# Mutating a minibinder against a DUF1579 protein

The starting design is a 93-residue minibinder modelled against a DUF1579 domain-containing protein from Burkholderiales.

Target: MKEKNWESFEGEATVIGMLGDLASVEELRIPARNFSGMGLRILDVEKKLWADHWCNKKKGVLNPASWGSFIDGVGTWDSTDIDDGKTVITRGVWDRITPSSCRWYQAVSRDGGATWEENWIMDWQRAPTRLP

Starting design: GGDEVEELFAAFRSPEEIIEGKGTARVPLPQLRPLAKMALDYLKRLAKGRGFDEEVRELERLYERAENDPERYEELFERLEELYERVERKINQ

Structure prediction before any mutation:
Amino acid sequence: MKEKNWESFEGEATVIGMLGDLASVEELRIPARNFSGMGLRILDVEKKLWADHWCNKKKGVLNPASWGSFIDGVGTWDSTDIDDGKTVITRGVWDRITPSSCRWYQAVSRDGGATWEENWIMDWQRAPTRLP
Amino acid sequence: GGDEVEELFAAFRSPEEIIEGKGTARVPLPQLRPLAKMALDYLKRLAKGRGFDEEVRELERLYERAENDPERYEELFERLEELYERVERKINQ
């Protein structure tokens, strides 16, 4: 039943590390939905937290940081949003991480983190490197 | 923390390495509408004053009729990409 209410489409990503191990840039490309953007991830070494700044190609500006960390191989980034006048928590999660694969998903909580509704899931496989 | 740091560095290889990924996105059907709205609004801004008014109006009508029909969204996204390419070419002349 849930599978019939979900749409699938392909995506591609390119990730480049920068500043040694302190930063990375990811370009996300989903042409079937005219969606692309860039994630800039930087480790705040004093806080021991990762900042993640998203830039949607269609806006061309960096969003304020979402903050996150990895615990037991699971990375979690939370932010607070307003939806229809109510506070919601938006969570991005990186999990199932292996040398060649991972999952990312986004979920929203409308009850202070007690329950979560997933609204975007990416299943990633590492692909052969292609130079421009 | 040291385990968290090691896991992260394993995911982000050396700075000289470029990592390519291929993936499958899944979204619930209602998420298609805000994605389409974002794409349409961007295209309208880029196309403004460049002679694409009729094509933009046609896409707006398709968007308004798409509702929760995934086939209509597939048509709309295809049409958006085609017009976007034409608009980009005109901008880059």

Binder residues 19 to 28 form a strand that pairs with two target strands, hydrogen bonding to the backbone along E7 to V15 on one side and I121 to A127 on the other. Binder helices 1 and 3 lie against target R33 to F35 and K58, while the binder's N-terminal loop reaches target W50 and F70. All structures and changes in binding here are computed, and none is measured. Each candidate is made from, and compared with, the best design so far, called the working design.

1. R26D ranks far lower than the starting design and is dropped. On the binder strand, R26 lies against target W6, S8 and I121 and forms a salt bridge with target D123. A short acid plausibly loses both reach and charge pairing, but this candidate cannot be placed reliably, so its contacts are unknown.

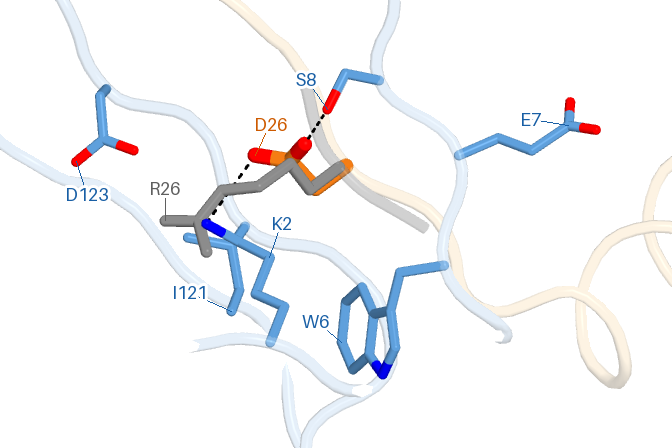
R26D beside target W6, S8, I121 and D123, with the old side chain gray, the new one orange and target residues blue. Each close-up shows one of several predicted models, with close polar atoms joined by dashes; the description keeps to bonds found in a majority of the models.

2. A25W is predicted to destabilize the complex and is not kept. Binder A25 pairs with the backbone of target F9 and tucks its methyl against target F9 and M122. An indole probably needs more room than this site offers, though no dependable model of the mutant complex confirms it.

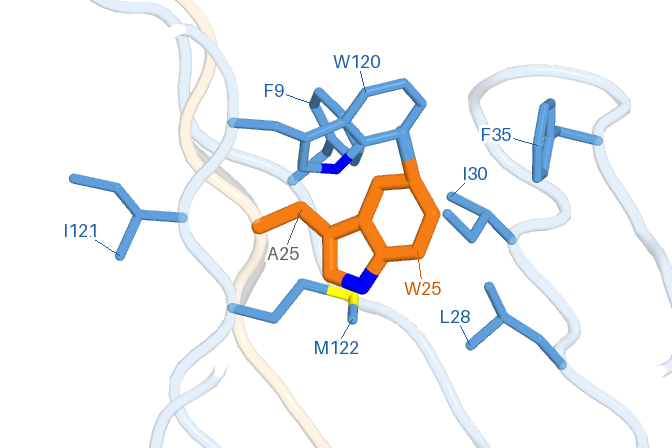
A25W among target F9, F35, W120 and M122.

3. Y84E ranks higher and becomes the working design. On helix 3, the tyrosine only grazes target K57, whereas glutamate forms a salt bridge with it and a hydrogen bond to target N34. An acid appears to suit this polar, positively charged patch. Elsewhere, binder F9 gains contact with target W50.

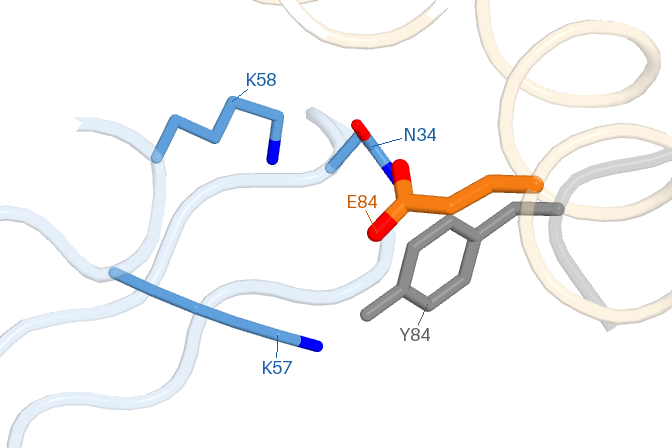
Y84E near target N34, K57 and K58.

4. L8I/E81Q leaves the ranking about level and is not carried forward. In the binder loop, isoleucine keeps the contact with target F70 but loses target W50. On helix 3, a hydrogen bond to target N34 gives way to glancing contact with target P31 and N34. Together, these losses make little predicted difference.

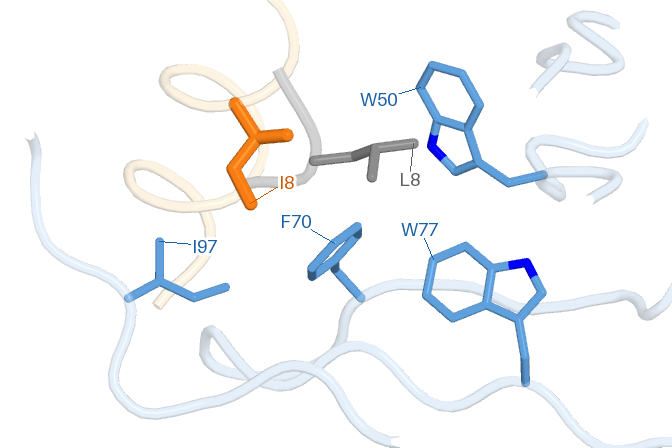
L8I near target W50, F70 and W77.

5. R26D, now on the design carrying E84, again ranks lower and is dropped. Aspartate keeps the backbone bond to target I121, still touches target W6 and S8, and hydrogen bonds to the latter. However, packing against target I121 disappears, and like charges replace the salt bridge to target D123. These losses probably outweigh the new bond.

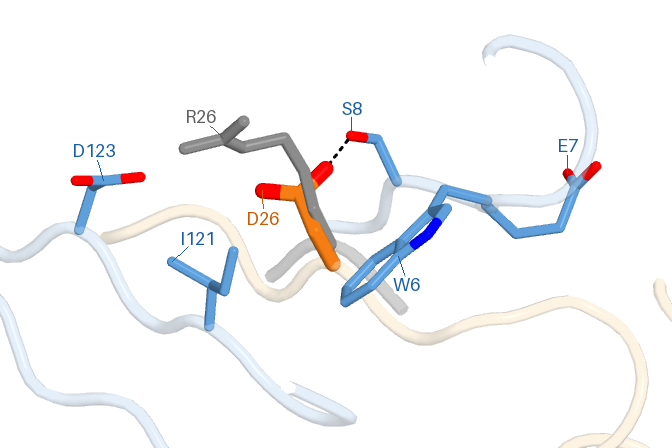
R26D with target W6, E7, S8, I121 and D123.

6. F12L/E74L is predicted to destabilize the complex, so the working design stands. Binder F12 rests against target V15 and W94, while the smaller leucine only brushes the surface. Position 74 loses its salt bridge to target R33, and binder E81 loses its bond to target N34. Either mutation could be responsible.

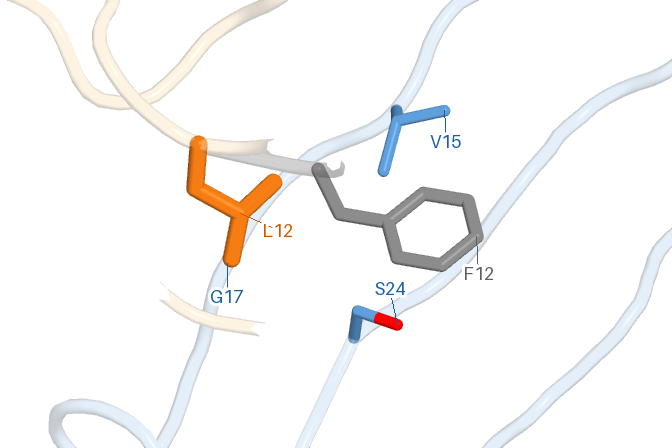
F12L near target V15, G17 and S24, with the old binder laid onto the new pose.

7. G21K makes no clear difference to the ranking and is left out. Lysine preserves the strand's backbone bond to target A13, adds packing against target A13 and W124, and pairs with target E26. Other contacts come and go, including loss of the bond between binder E81 and target N34. There seems to be room here for a long side chain, without net benefit.

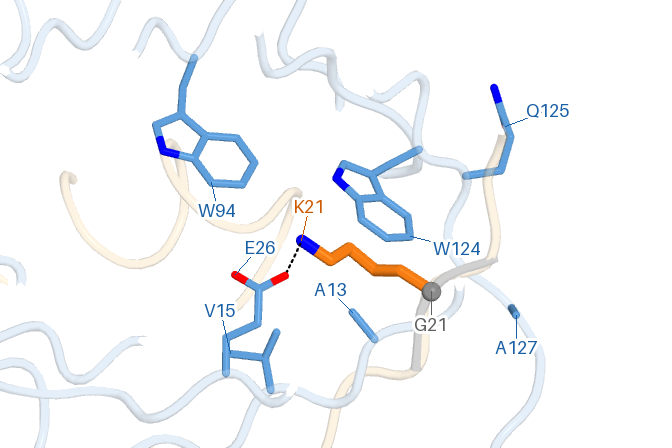
G21K beside target A13, E26 and W124.

8. L8I/L32R ranks lower and is discarded. Binder I8 again loses target W50, and R32 on helix 1 keeps target E7 but loses target R33. The salt bridge from binder E84 to target K57 also goes. Since L8I is tolerated in candidate 4, suspicion falls on placing arginine near target R33, although that mutation is not tested alone.

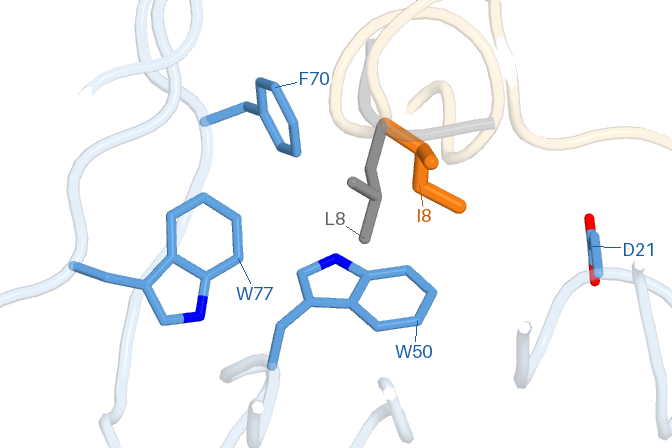
L8I with target D21, W50, F70 and W77.

9. With E4D the ranking holds roughly steady, and the working design is unchanged. Binder E4 touches target F70, while the shorter aspartate finds no lasting partner. This loop contact seems to contribute little.

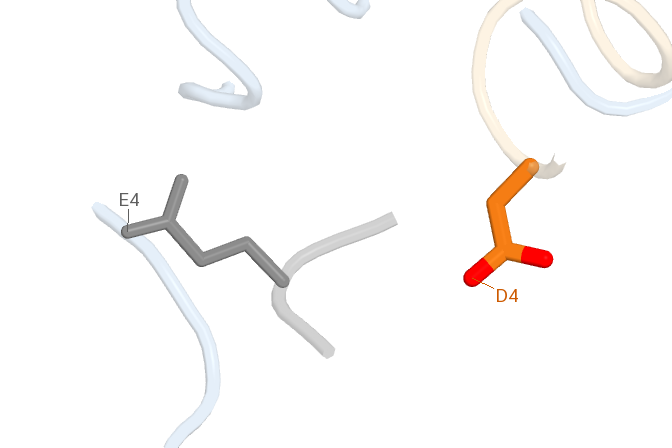
E4D with the old binder laid onto the new pose and no target residue close enough to draw.

10. E20L/L29N is predicted to destabilize the complex and is not kept. Leucine retains the strand's backbone bond to target A127 but cannot replace glutamate's hydrogen bond to target T14 or its salt bridge to target R29. On helix 1, N29 gains a bond to the backbone of target K4 and trades target E7 for W6. The binder also shifts, so the cost cannot be assigned to one site.

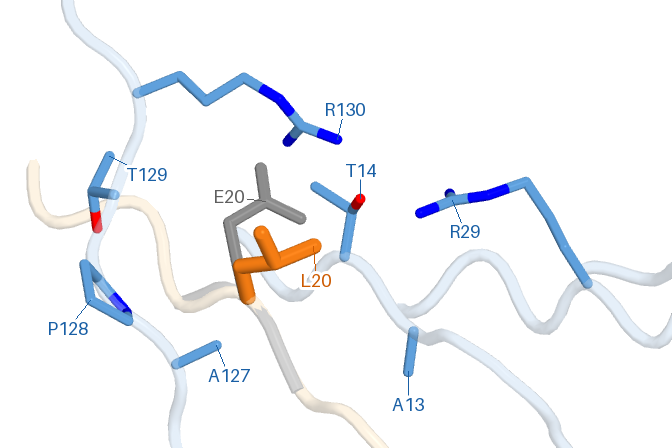
E20L near target T14, R29, A127 and T129.

11. L80F/E81N ranks far higher and becomes the working design. Binder L80 has no lasting target contact, but phenylalanine reaches target N34. Asparagine at 81 keeps a hydrogen bond to that residue and adds one to the backbone of target P31, as its amide can donate where glutamate cannot. Binder F77 also gains target A32. The pair plausibly seats helix 3 more snugly on this target loop, though their separate shares are unknown.

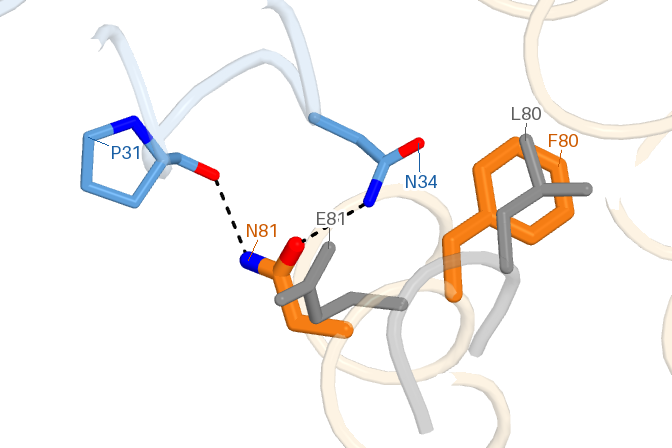
L80F/E81N beside target P31 and N34.

12. F9A/R26E ranks about the same and is not adopted. Alanine in the binder loop keeps target D21 but loses target W50. Like aspartate before it, binder E26 gives up packing on target I121 and sits near the negative charge of target D123, yet it also forms a salt bridge with target K2. Its longer reach may provide compensation that aspartate lacks, though F9A complicates the comparison.

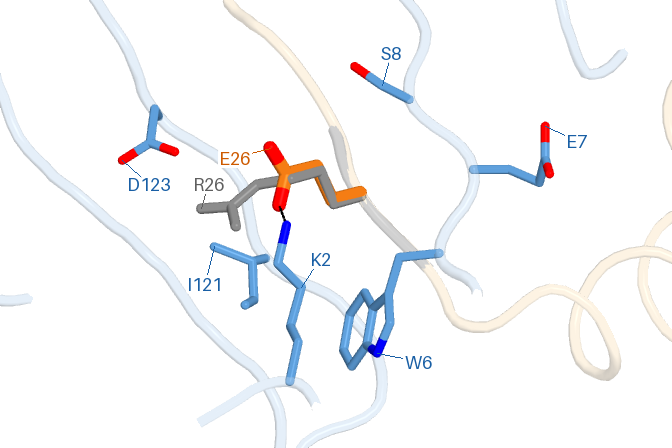
R26E among target K2, W6, S8 and D123.

13. P28M/E84M ranks lower, leaving the working design in place. Unlike proline, methionine at 28 has a backbone NH, and it gains a backbone bond to target N119. Methionine at 84 loses the polar links to target N34 and K57, and binder E20 loses its salt bridge to target R29. Candidate 3 suggests that removing E84 is costly, but P28M may contribute too.

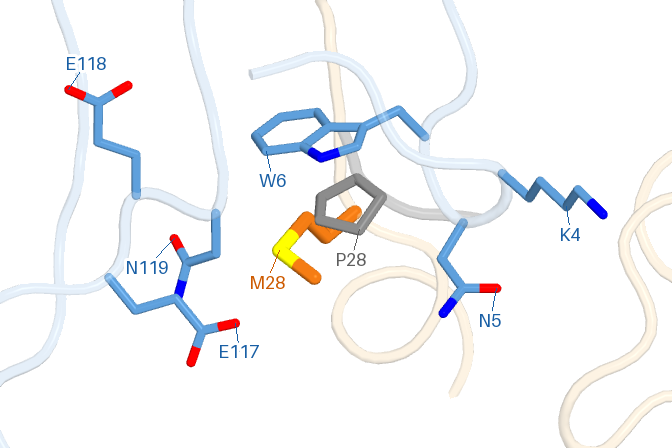
P28M near target K4, W6 and N119.

14. V27M is predicted to destabilize the complex and is dropped. Both residues pair with the backbone of target E7 and lie against target F9 and W120. Nearby, however, binder L29 loses target E7 and binder L35 loses target W120. The longer side chain may nudge helix 1 away, and branched valine generally suits a strand better.

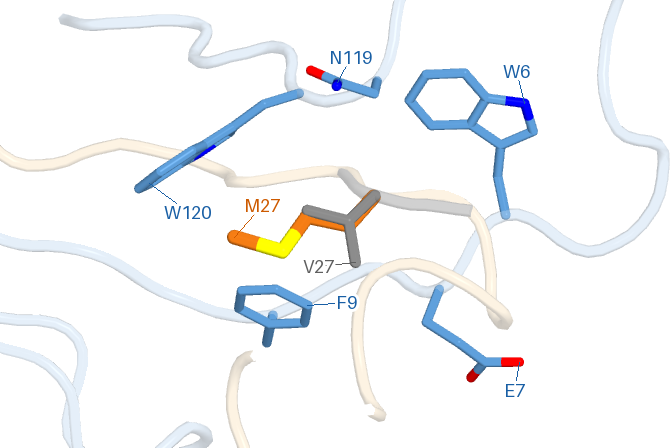
V27M beside target E7, F9 and W120.

15. T24V/A25G is predicted to stabilize the complex and becomes the working design. The backbone bonds to target D123 and F9 persist, while glycine gives up alanine's packing on target F9 and M122. The contacts do not explain the gain. Valine may favor the strand shape, or glycine may ease a tight fit, which would agree with the result for A25W.

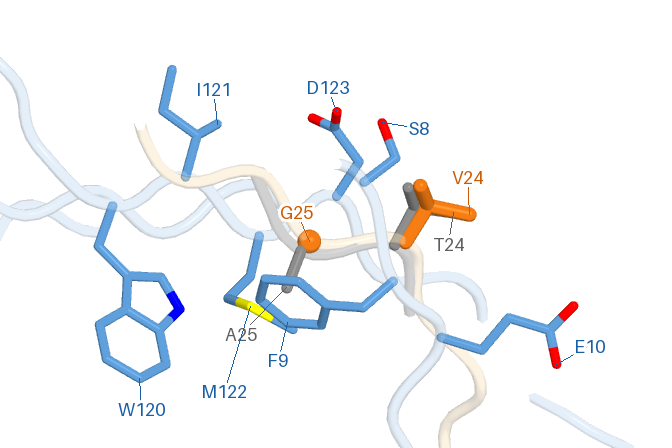
T24V/A25G with target F9, M122 and D123.

16. E4I/E7Q has little effect on the ranking and is left out. In the binder loop, isoleucine touches target K48 as glutamate does, while glutamine at 7 loosens the contact with target F70. Neither negative charge appears essential.

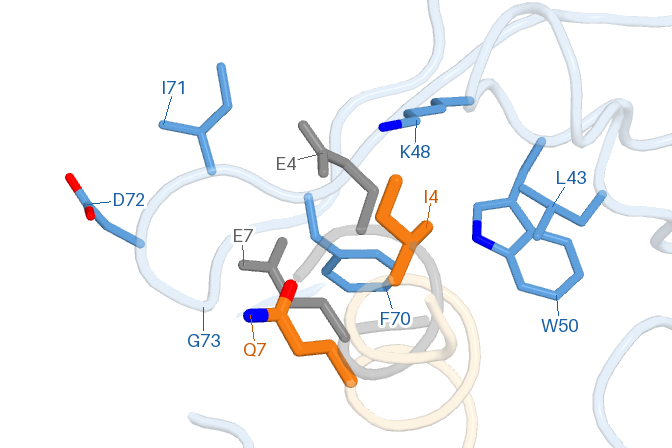
E4I/E7Q near target L43, K48, W50 and F70.

17. A11V/I18P ranks about level with the working design, which is retained. Valine turns alanine's fleeting contacts into packing against target C102, and proline preserves isoleucine's contact with target I16. Binder P28 loses target K4. These loop positions seem to accept the pair without profiting from it.

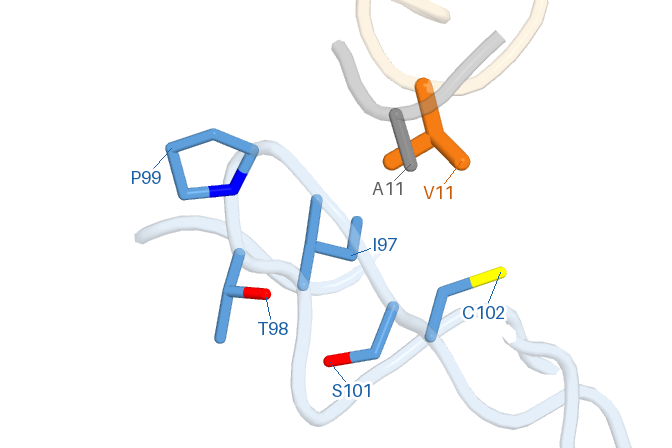
A11V beside target I97, P99, S101 and C102.

The best design overall is candidate 15, which carries T24V/A25G/L80F/E81N/Y84E. It ranks far higher than the start, and its interface is predicted with confidence.

Final design: GGDEVEELFAAFRSPEEIIEGKGVGRVPLPQLRPLAKMALDYLKRLAKGRGFDEEVRELERLYERAENDPERYEELFERFNELEERVERKINQ

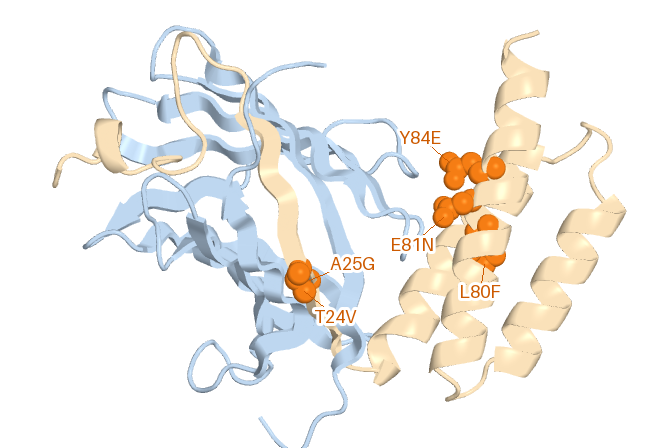
The whole final complex, with the target pale blue, the binder pale orange and side chains that differ from the start as orange spheres.

The predictions favor a binder whose residues 19 to 28 pair with both target strands. Along that stretch they favor glutamate at 20 facing target T14 and R29, valine and glycine together at 24 and 25, and compact valine at 27 against target F9 and W120. Position 26 suits a long charged side chain that reaches a partner: arginine for target D123, or possibly glutamate for target K2.

On helix 3, they favor an aromatic ring at 80 together with asparagine at 81 against target P31 and N34, and glutamate at 84 for target N34 and K57. Much of the binder's N-terminal loop appears tolerant.

The predictions argue against a bulky residue at binder position 25, aspartate at 26 and methionine at 27. Less certainly, since these mutations come in pairs, they also disfavor shrinking binder F12, placing arginine at 32, and replacing the acids at 20 or 84 with hydrophobic side chains.